# Comparing nanobody variants against a bacteriocin immunity protein

The target is a bacteriocin immunity protein from Lactococcus taiwanensis.

Target sequence: MFDKKRRISKEAQELLTEVYDFILEDNLRDKERQIGLLAKNDLEKGRYTIAVLTQLRASLQREALNMPLSPQALAFYKRLAPRINKMAPLGTNRGNMMVGRSYLD

Starting nanobody, numbered sequentially rather than by an antibody scheme: EVQLVESGGRLVRTGGSLRLSCAASGFTSSPPNMGWFRQAPGKEREVVAAIISYIGFTWHADFVKGRFTISRDNAKNTVYLQMNSLKPEDTAVYYCAARVVVSWDGYKTYWGQGTQVTVSS

Every structure and binding outcome here is a computed prediction, not a measurement.

## Trial 1

Does Tyr54Thr + Phe57His in the nanobody compromise recognition of the target?

Result: Yes, predicted recognition is poorer than for the starting design, which remains the reference.

In the reference's CDR2 loop, Tyr54 rests against target Pro68 and Leu74 and hydrogen-bonds to the Leu69 backbone, while binder Phe57 meets target Gln61 and Leu65. The variant has no reliable pose, but threonine probably falls short and the more polar histidine may suit leucine poorly.

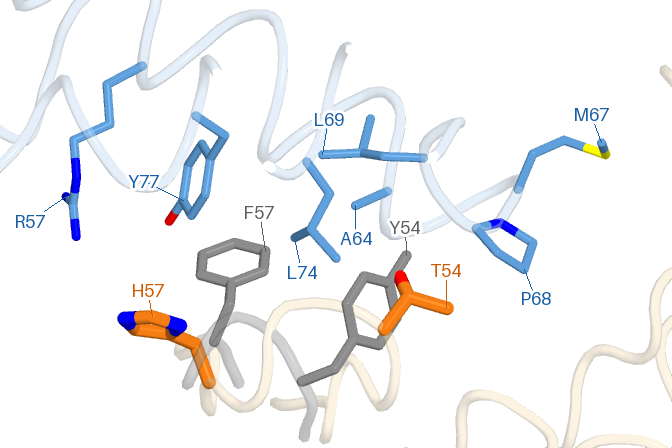
Tyr54Thr + Phe57His near target Pro68, Leu69 and Leu74, with old side chains gray, new ones orange and target residues blue. The close-ups each come from a single predicted structure, whose polar contacts are dashed; the discussion ignores those that don't recur across predictions.

## Trial 2

Would dropping Asn33Leu + Tyr54Trp from the panel mean missing a better binder?

Result: No, drop it; predicted binding declines sharply.

Asn33 in CDR1 hydrogen-bonds to the backbone of target Ala64, which a leucine side chain cannot do. Tryptophan keeps binder position 54 aromatic but is bulkier and lacks the hydroxyl. Either change could disturb a backbone bond, though the variant's placement is uncertain.

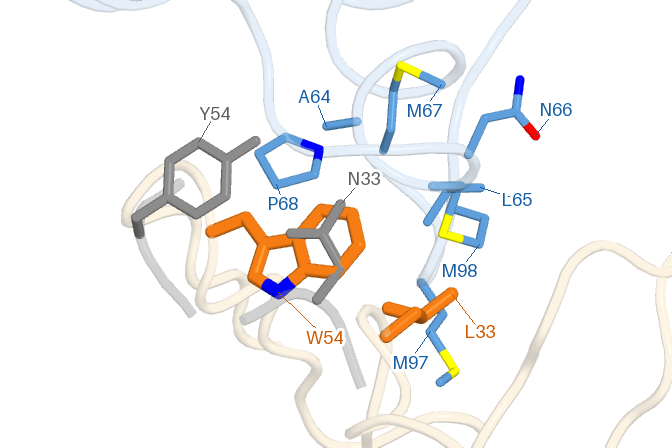
Asn33Leu + Tyr54Trp with target Ala64, Leu65 and Pro68.

## Trial 3

How does the Ala50Ile + Tyr54Ile variant bind compared with the reference?

Result: It is predicted to bind far more weakly.

Ala50 in CDR2 only grazes target Leu65, and a branched isoleucine might crowd that spot. At binder position 54, isoleucine offers hydrophobic bulk but no group to bond with target Leu69. Without a trustworthy pose, both explanations are tentative.

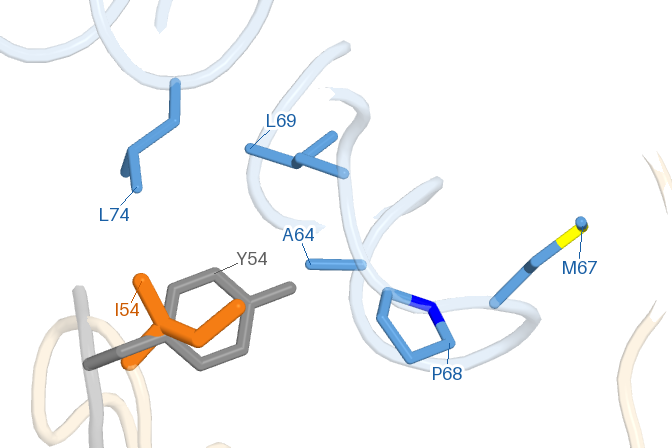
Tyr54Ile, laid onto the reference pose, near target Pro68, Leu69 and Leu74.

## Trial 4

Does Ile52Val + Tyr54Phe compromise recognition of the target?

Result: Yes, modelled recognition is compromised.

Ile52 in CDR2 sits against target Ala64 and Leu65, and valine is one carbon smaller. Phenylalanine keeps the ring of binder Tyr54 but removes its hydroxyl. The variant cannot be placed reliably, suggesting that even small trims matter on this part of the loop.

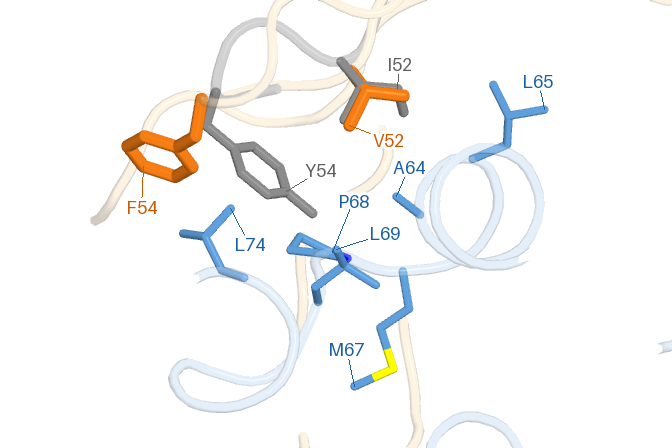
Ile52Val + Tyr54Phe with target Ala64, Leu65 and Leu69.

## Trial 5

If Asp105Asn + Gly106Asp leaves the panel, is a better binder lost?

Result: No, it is expected to bind about the same, so the reference stays.

Before and after, CDR3 position 105 only brushes target Arg29 and Met67, and binder position 106 just reaches that same methionine. Moving the negative charge along by one residue probably matters little because neither position is closely engaged.

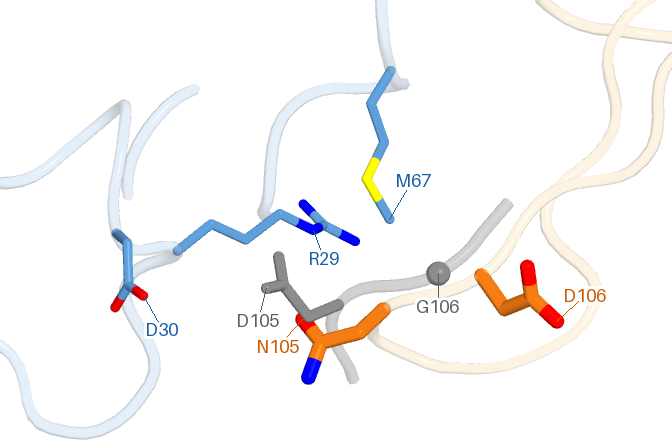
Asp105Asn + Gly106Asp with target Arg29, Asp30 and Met67.

## Trial 6

How does the Pro32Tyr + Arg99Lys variant bind compared with the reference?

Result: It is predicted to bind far more tightly and becomes the new reference.

Pro32 in CDR1 makes no lasting contact, whereas Tyr32 lies against target Asn66, Met67 and Pro68 and hydrogen-bonds to the Asn66 backbone. In CDR3, Arg99 bonds to that same backbone, while Lys99 bonds to the backbone of target Leu65 instead. Binder Asn33 loses its bond to target Ala64.

Tyrosine plausibly suits this target loop by combining a broad ring with hydrogen bonding, and lysine may make room for it. Neither replacement is tested alone, so the credit belongs to the pair.

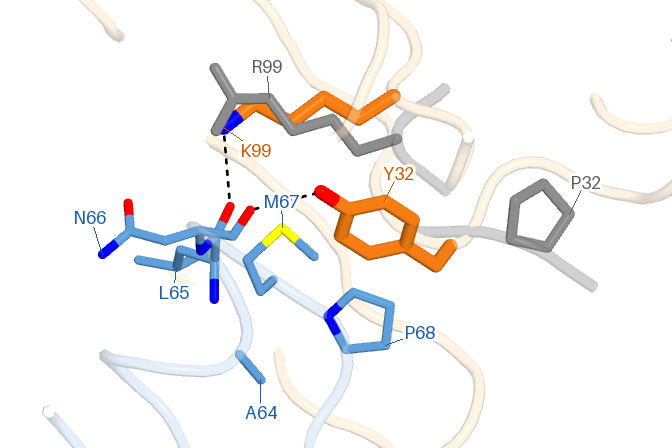
Pro32Tyr + Arg99Lys with target Leu65, Asn66, Met67 and Pro68.

## Trial 7

Does Ile52Met + Trp59Val compromise recognition of the target?

Result: Yes, predicted recognition is severely compromised.

Binder Ile52 and Trp59 both press on Leu65 in a target helix. Flexible methionine and much smaller valine probably loosen this hydrophobic cover, although no dependable pose shows how.

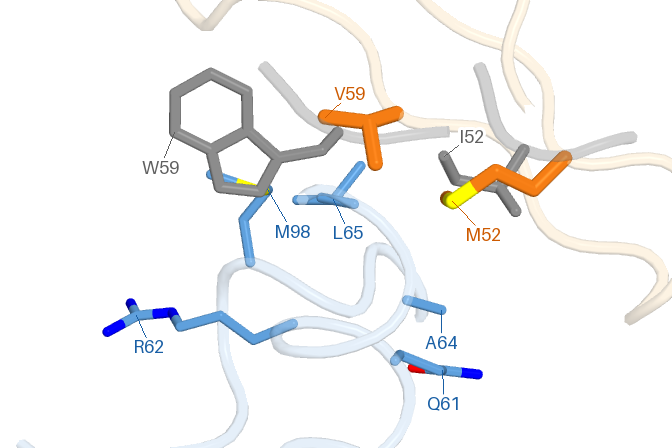
Ile52Met + Trp59Val with target Gln61, Ala64 and Leu65.

## Trial 8

Would discarding Tyr32Phe + Ile52Ala mean missing a better binder?

Result: No, discard it; computed binding falls steeply.

Phenylalanine lacks the hydroxyl that presumably links binder Tyr32 to the target Asn66 backbone. Alanine removes most of the side chain through which binder Ile52 reaches target Ala64 and Leu65. The pose is unresolved, and either loss could be responsible.

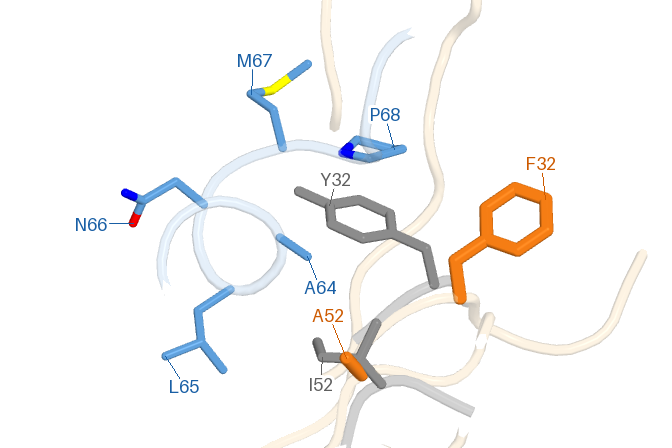
Tyr32Phe + Ile52Ala, laid onto the reference pose, near target Ala64, Leu65 and Asn66.

## Trial 9

How does Lys99Leu + Trp104Ser compare with the reference in binding?

Result: Its modelled binding is much weaker.

Leucine cannot reproduce the side-chain bond from binder Lys99 to the target Leu65 backbone. Trp104 in CDR3 leans on target Asn27 and Arg29, with its own backbone hydrogen-bonded to that arginine. Serine could in principle keep the backbone bond but offers little packing surface. No convincing pose distinguishes these possible costs.

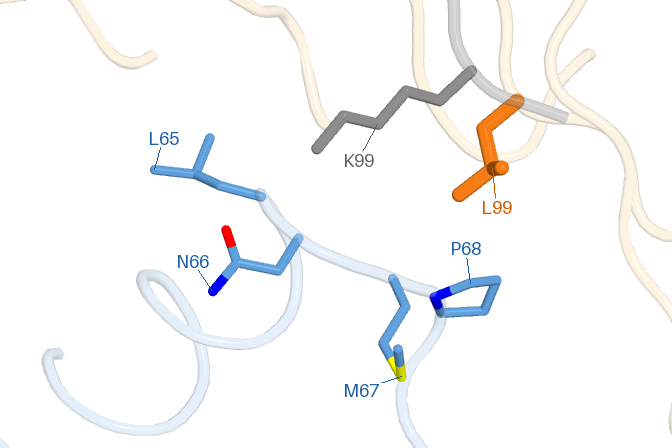
Lys99Leu with target Leu65, Asn66 and Met67.

## Trial 10

Does Tyr54Phe + Asp105Ile compromise recognition of the target?

Result: Yes, recognition is predicted to suffer greatly.

Binder position 54 again loses the hydroxyl that likely bonds to target Leu69, while binder position 105 loses a negative charge near target Arg29. As in trial 4, the variant has no settled pose. The repetition points toward the hydroxyl, but Tyr54Phe has a companion replacement both times.

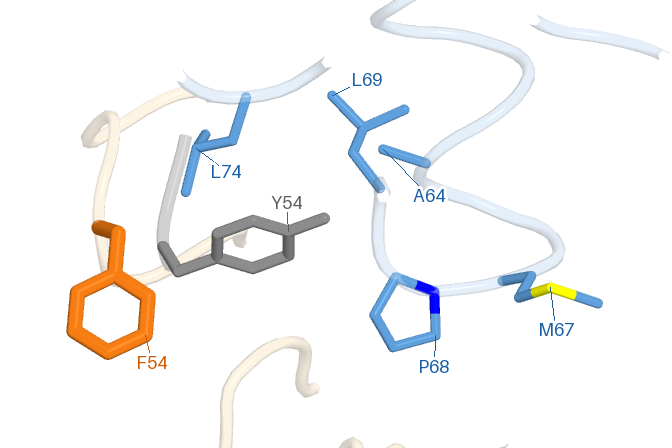
Tyr54Phe with target Pro68, Leu69 and Leu74.

## Trial 11

Would leaving out Phe57Leu + Tyr107Phe cost the panel a better binder?

Result: No, leave it out; predicted binding is far weaker.

Binder Leu57 still meets target Gln61 but loses the phenylalanine's contact with target Leu65. In CDR3, Phe107 rests on target Met67 just as tyrosine does. Elsewhere, binder Ile55 and Trp104 lose touch with target Gln61 and Asn27, respectively. Losing the ring at binder position 57 looks the likelier cause, though it is not isolated.

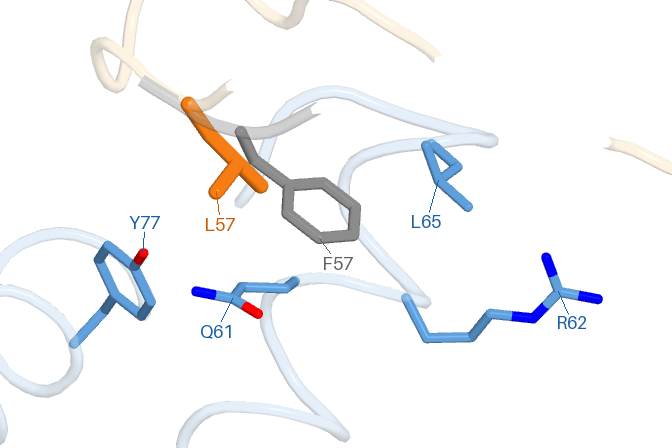
Phe57Leu with target Gln61, Arg62 and Leu65.

## Trial 12

How does the Tyr32Thr + Ile55Gly variant bind relative to the reference?

Result: It is expected to bind much more weakly.

Threonine seems too short to match the reach of binder Tyr32 across target Asn66 to Pro68. Glycine removes the CDR2 side chain that nestles against target Gln61 and Tyr77, and may make that loop floppier. These are inferences, since the variant's pose is uncertain.

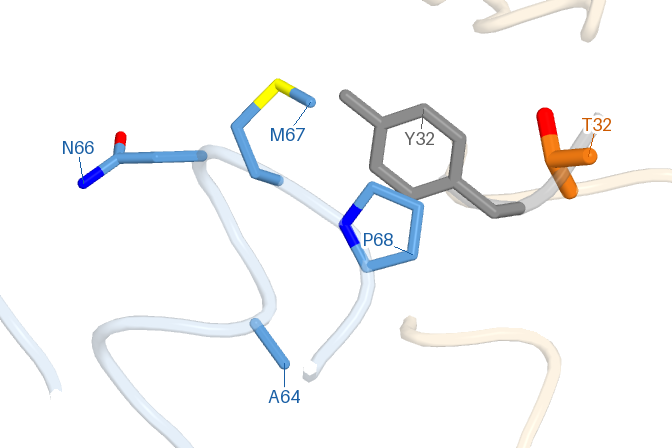
Tyr32Thr, laid onto the reference pose, near target Asn66, Met67 and Pro68.

## Trial 13

Does Ile55Met + Tyr107Lys compromise recognition of the target?

Result: Yes, computed recognition is much poorer.

Binder Met55 keeps the contacts with target Gln61 and Tyr77 and also reaches Ala64 and Leu69. Binder Lys107 stays against target Met67 and adds hydrogen bonding to Asn66, including its backbone. These contacts do not explain the decline. Holding flexible side chains still, or partly burying a charge, may cost more than the new contacts repay.

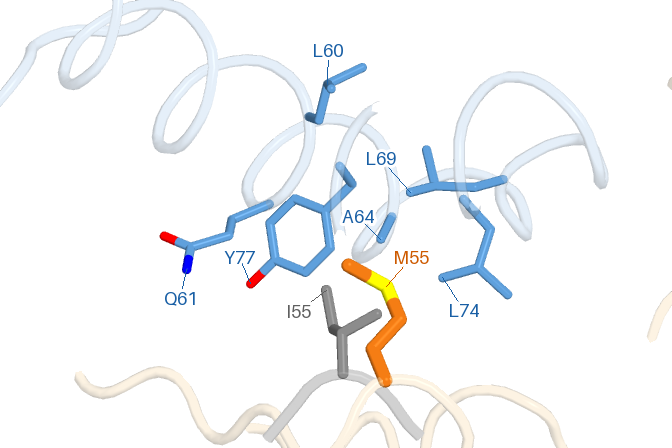
Ile55Met with target Gln61, Ala64, Leu69 and Tyr77.

## Trial 14

Would dropping Gly56Asp + Gly106Ser from the panel mean missing a better binder?

Result: Yes, keep it; it is predicted to bind better and becomes the new reference.

Position 56 in CDR2 has no persistent target contact as either glycine or aspartate, and position 106 in CDR3 only skims target Met67 before and after. The contacts therefore leave the gain unexplained. Replacing glycines might steady the loops, but Gly106Asp accompanies no gain in trial 5, so removing glycine is no guarantee.

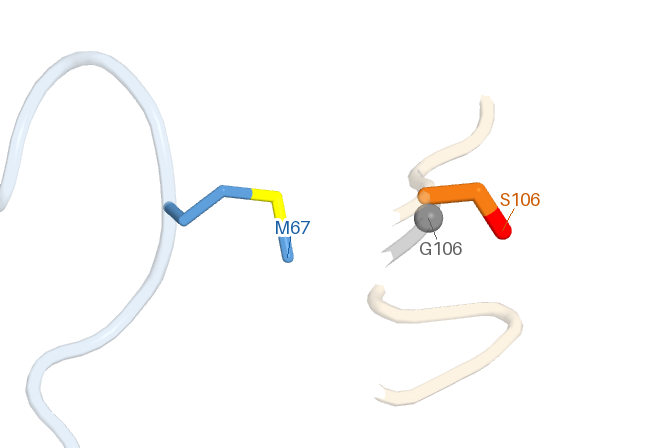
Gly106Ser beside target Met67.

## Trial 15

How does the Tyr32Thr + Ile52Thr variant bind compared with the reference?

Result: It is modelled to bind far less tightly.

Binder Thr32 keeps only the contact with target Pro68, giving up the packing against Asn66 and Met67 and the Asn66 backbone bond. Binder Thr52, smaller and more polar than isoleucine, scarcely reaches target Ala64 and Leu65. Binder Asn33 regains its bond to the target Ala64 backbone, apparently too little to compensate.

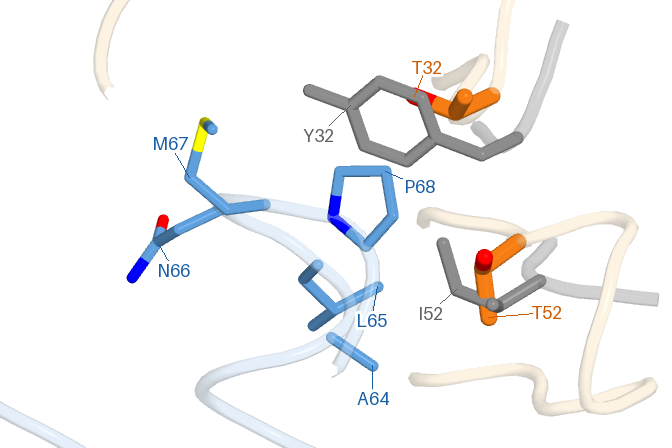
Tyr32Thr + Ile52Thr with target Ala64, Leu65, Asn66 and Pro68.

## Trial 16

Does Trp104Pro + Ser106Thr compromise recognition of the target?

Result: Yes, predicted recognition declines.

Binder Pro104 loses the tryptophan's hold on target Asn27 and Arg29, consistent with having no aromatic surface and a restricted backbone. Binder Thr106, like serine, only grazes target Met67. Binder Asp105 gains a salt bridge with target Arg29, while binder Lys99 loses its bond to target Leu65. The new charge pair seems insufficient to offset the losses.

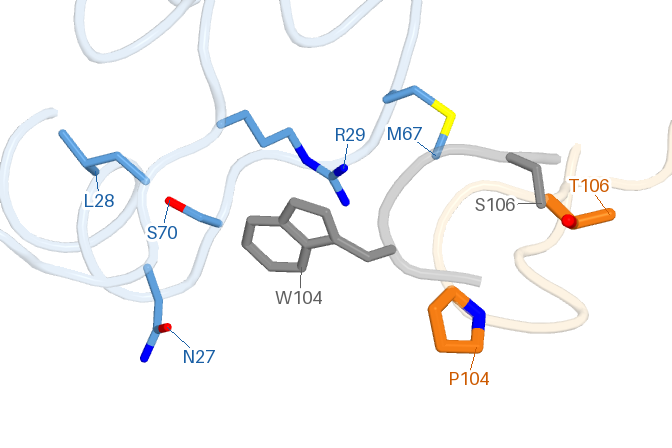
Trp104Pro + Ser106Thr with target Asn27, Arg29 and Met67.

## Trial 17

Would setting aside Tyr32Val + Ile52Val mean overlooking a better binder?

Result: No, set it aside; binding is predicted to weaken.

Binder Val32 keeps none of the tyrosine's steady contacts with target Asn66, Met67 and Pro68. Binder Val52 retains target Ala64 but no longer presses on Leu65. Both side chains appear too short for their sites.

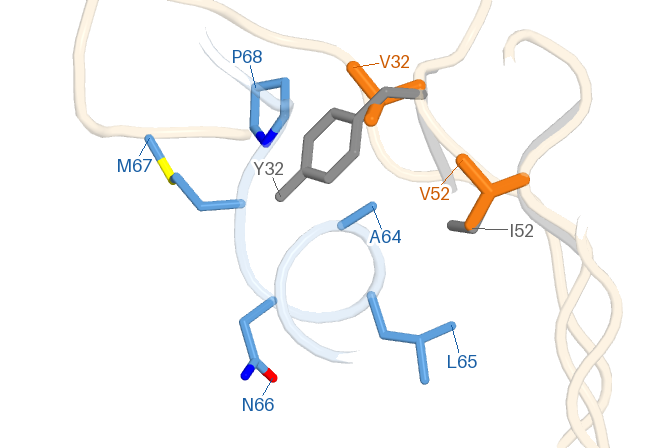
Tyr32Val + Ile52Val with target Ala64, Leu65, Asn66 and Pro68.

## What the predictions favor

The best-ranked design is the trial 14 variant, carrying Pro32Tyr + Gly56Asp + Arg99Lys + Gly106Ser. Its interface is modelled with confidence, and it is predicted to bind far better than the start.

Final sequence: EVQLVESGGRLVRTGGSLRLSCAASGFTSSPYNMGWFRQAPGKEREVVAAIISYIDFTWHADFVKGRFTISRDNAKNTVYLQMNSLKPEDTAVYYCAAKVVVSWDSYKTYWGQGTQVTVSS

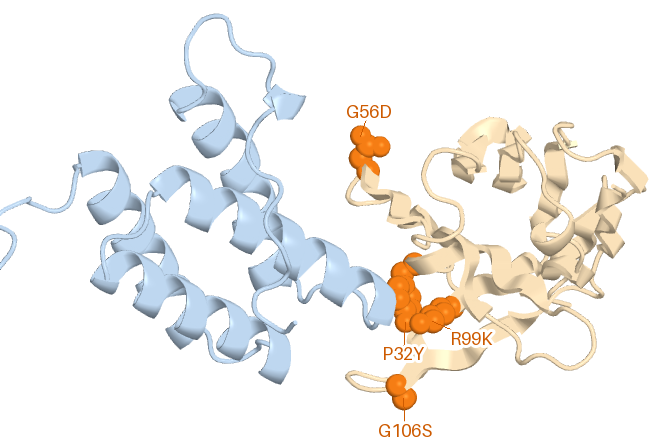
The whole final complex, with the target pale blue, the binder pale orange and side chains that differ from the start as orange spheres.

Because replacements always come in pairs, preferences at single positions are inferences. Along target Leu65 to Leu69, the predictions favor side chains able to hydrogen-bond to the backbone. In the final design, binder Tyr32 bonds to target Asn66, binder Asn33 and Lys99 to target Leu65, and binder Tyr54 to target Leu69. The tyrosines also supply packing, the first across target Asn66 to Pro68 and the second against target Leu74.

On the target's helical surface, the predictions favor well-fitted hydrophobic bulk: binder Ile52, Phe57 and Trp59 around target Leu65, and binder Ile55 against target Gln61 and Tyr77. In CDR3, they favor the aromatic Trp104 against target Asn27 and Arg29, and binder Tyr107 on target Met67. Binder Val101, never varied, touches target Pro68. Binder Asp56 and Ser106 are favored together despite making little contact.

The predictions argue against shrinking the packing side chains, stripping the hydroxyl from binder Tyr32 or Tyr54, and assuming that an extra hydrogen bond or salt bridge makes a better design.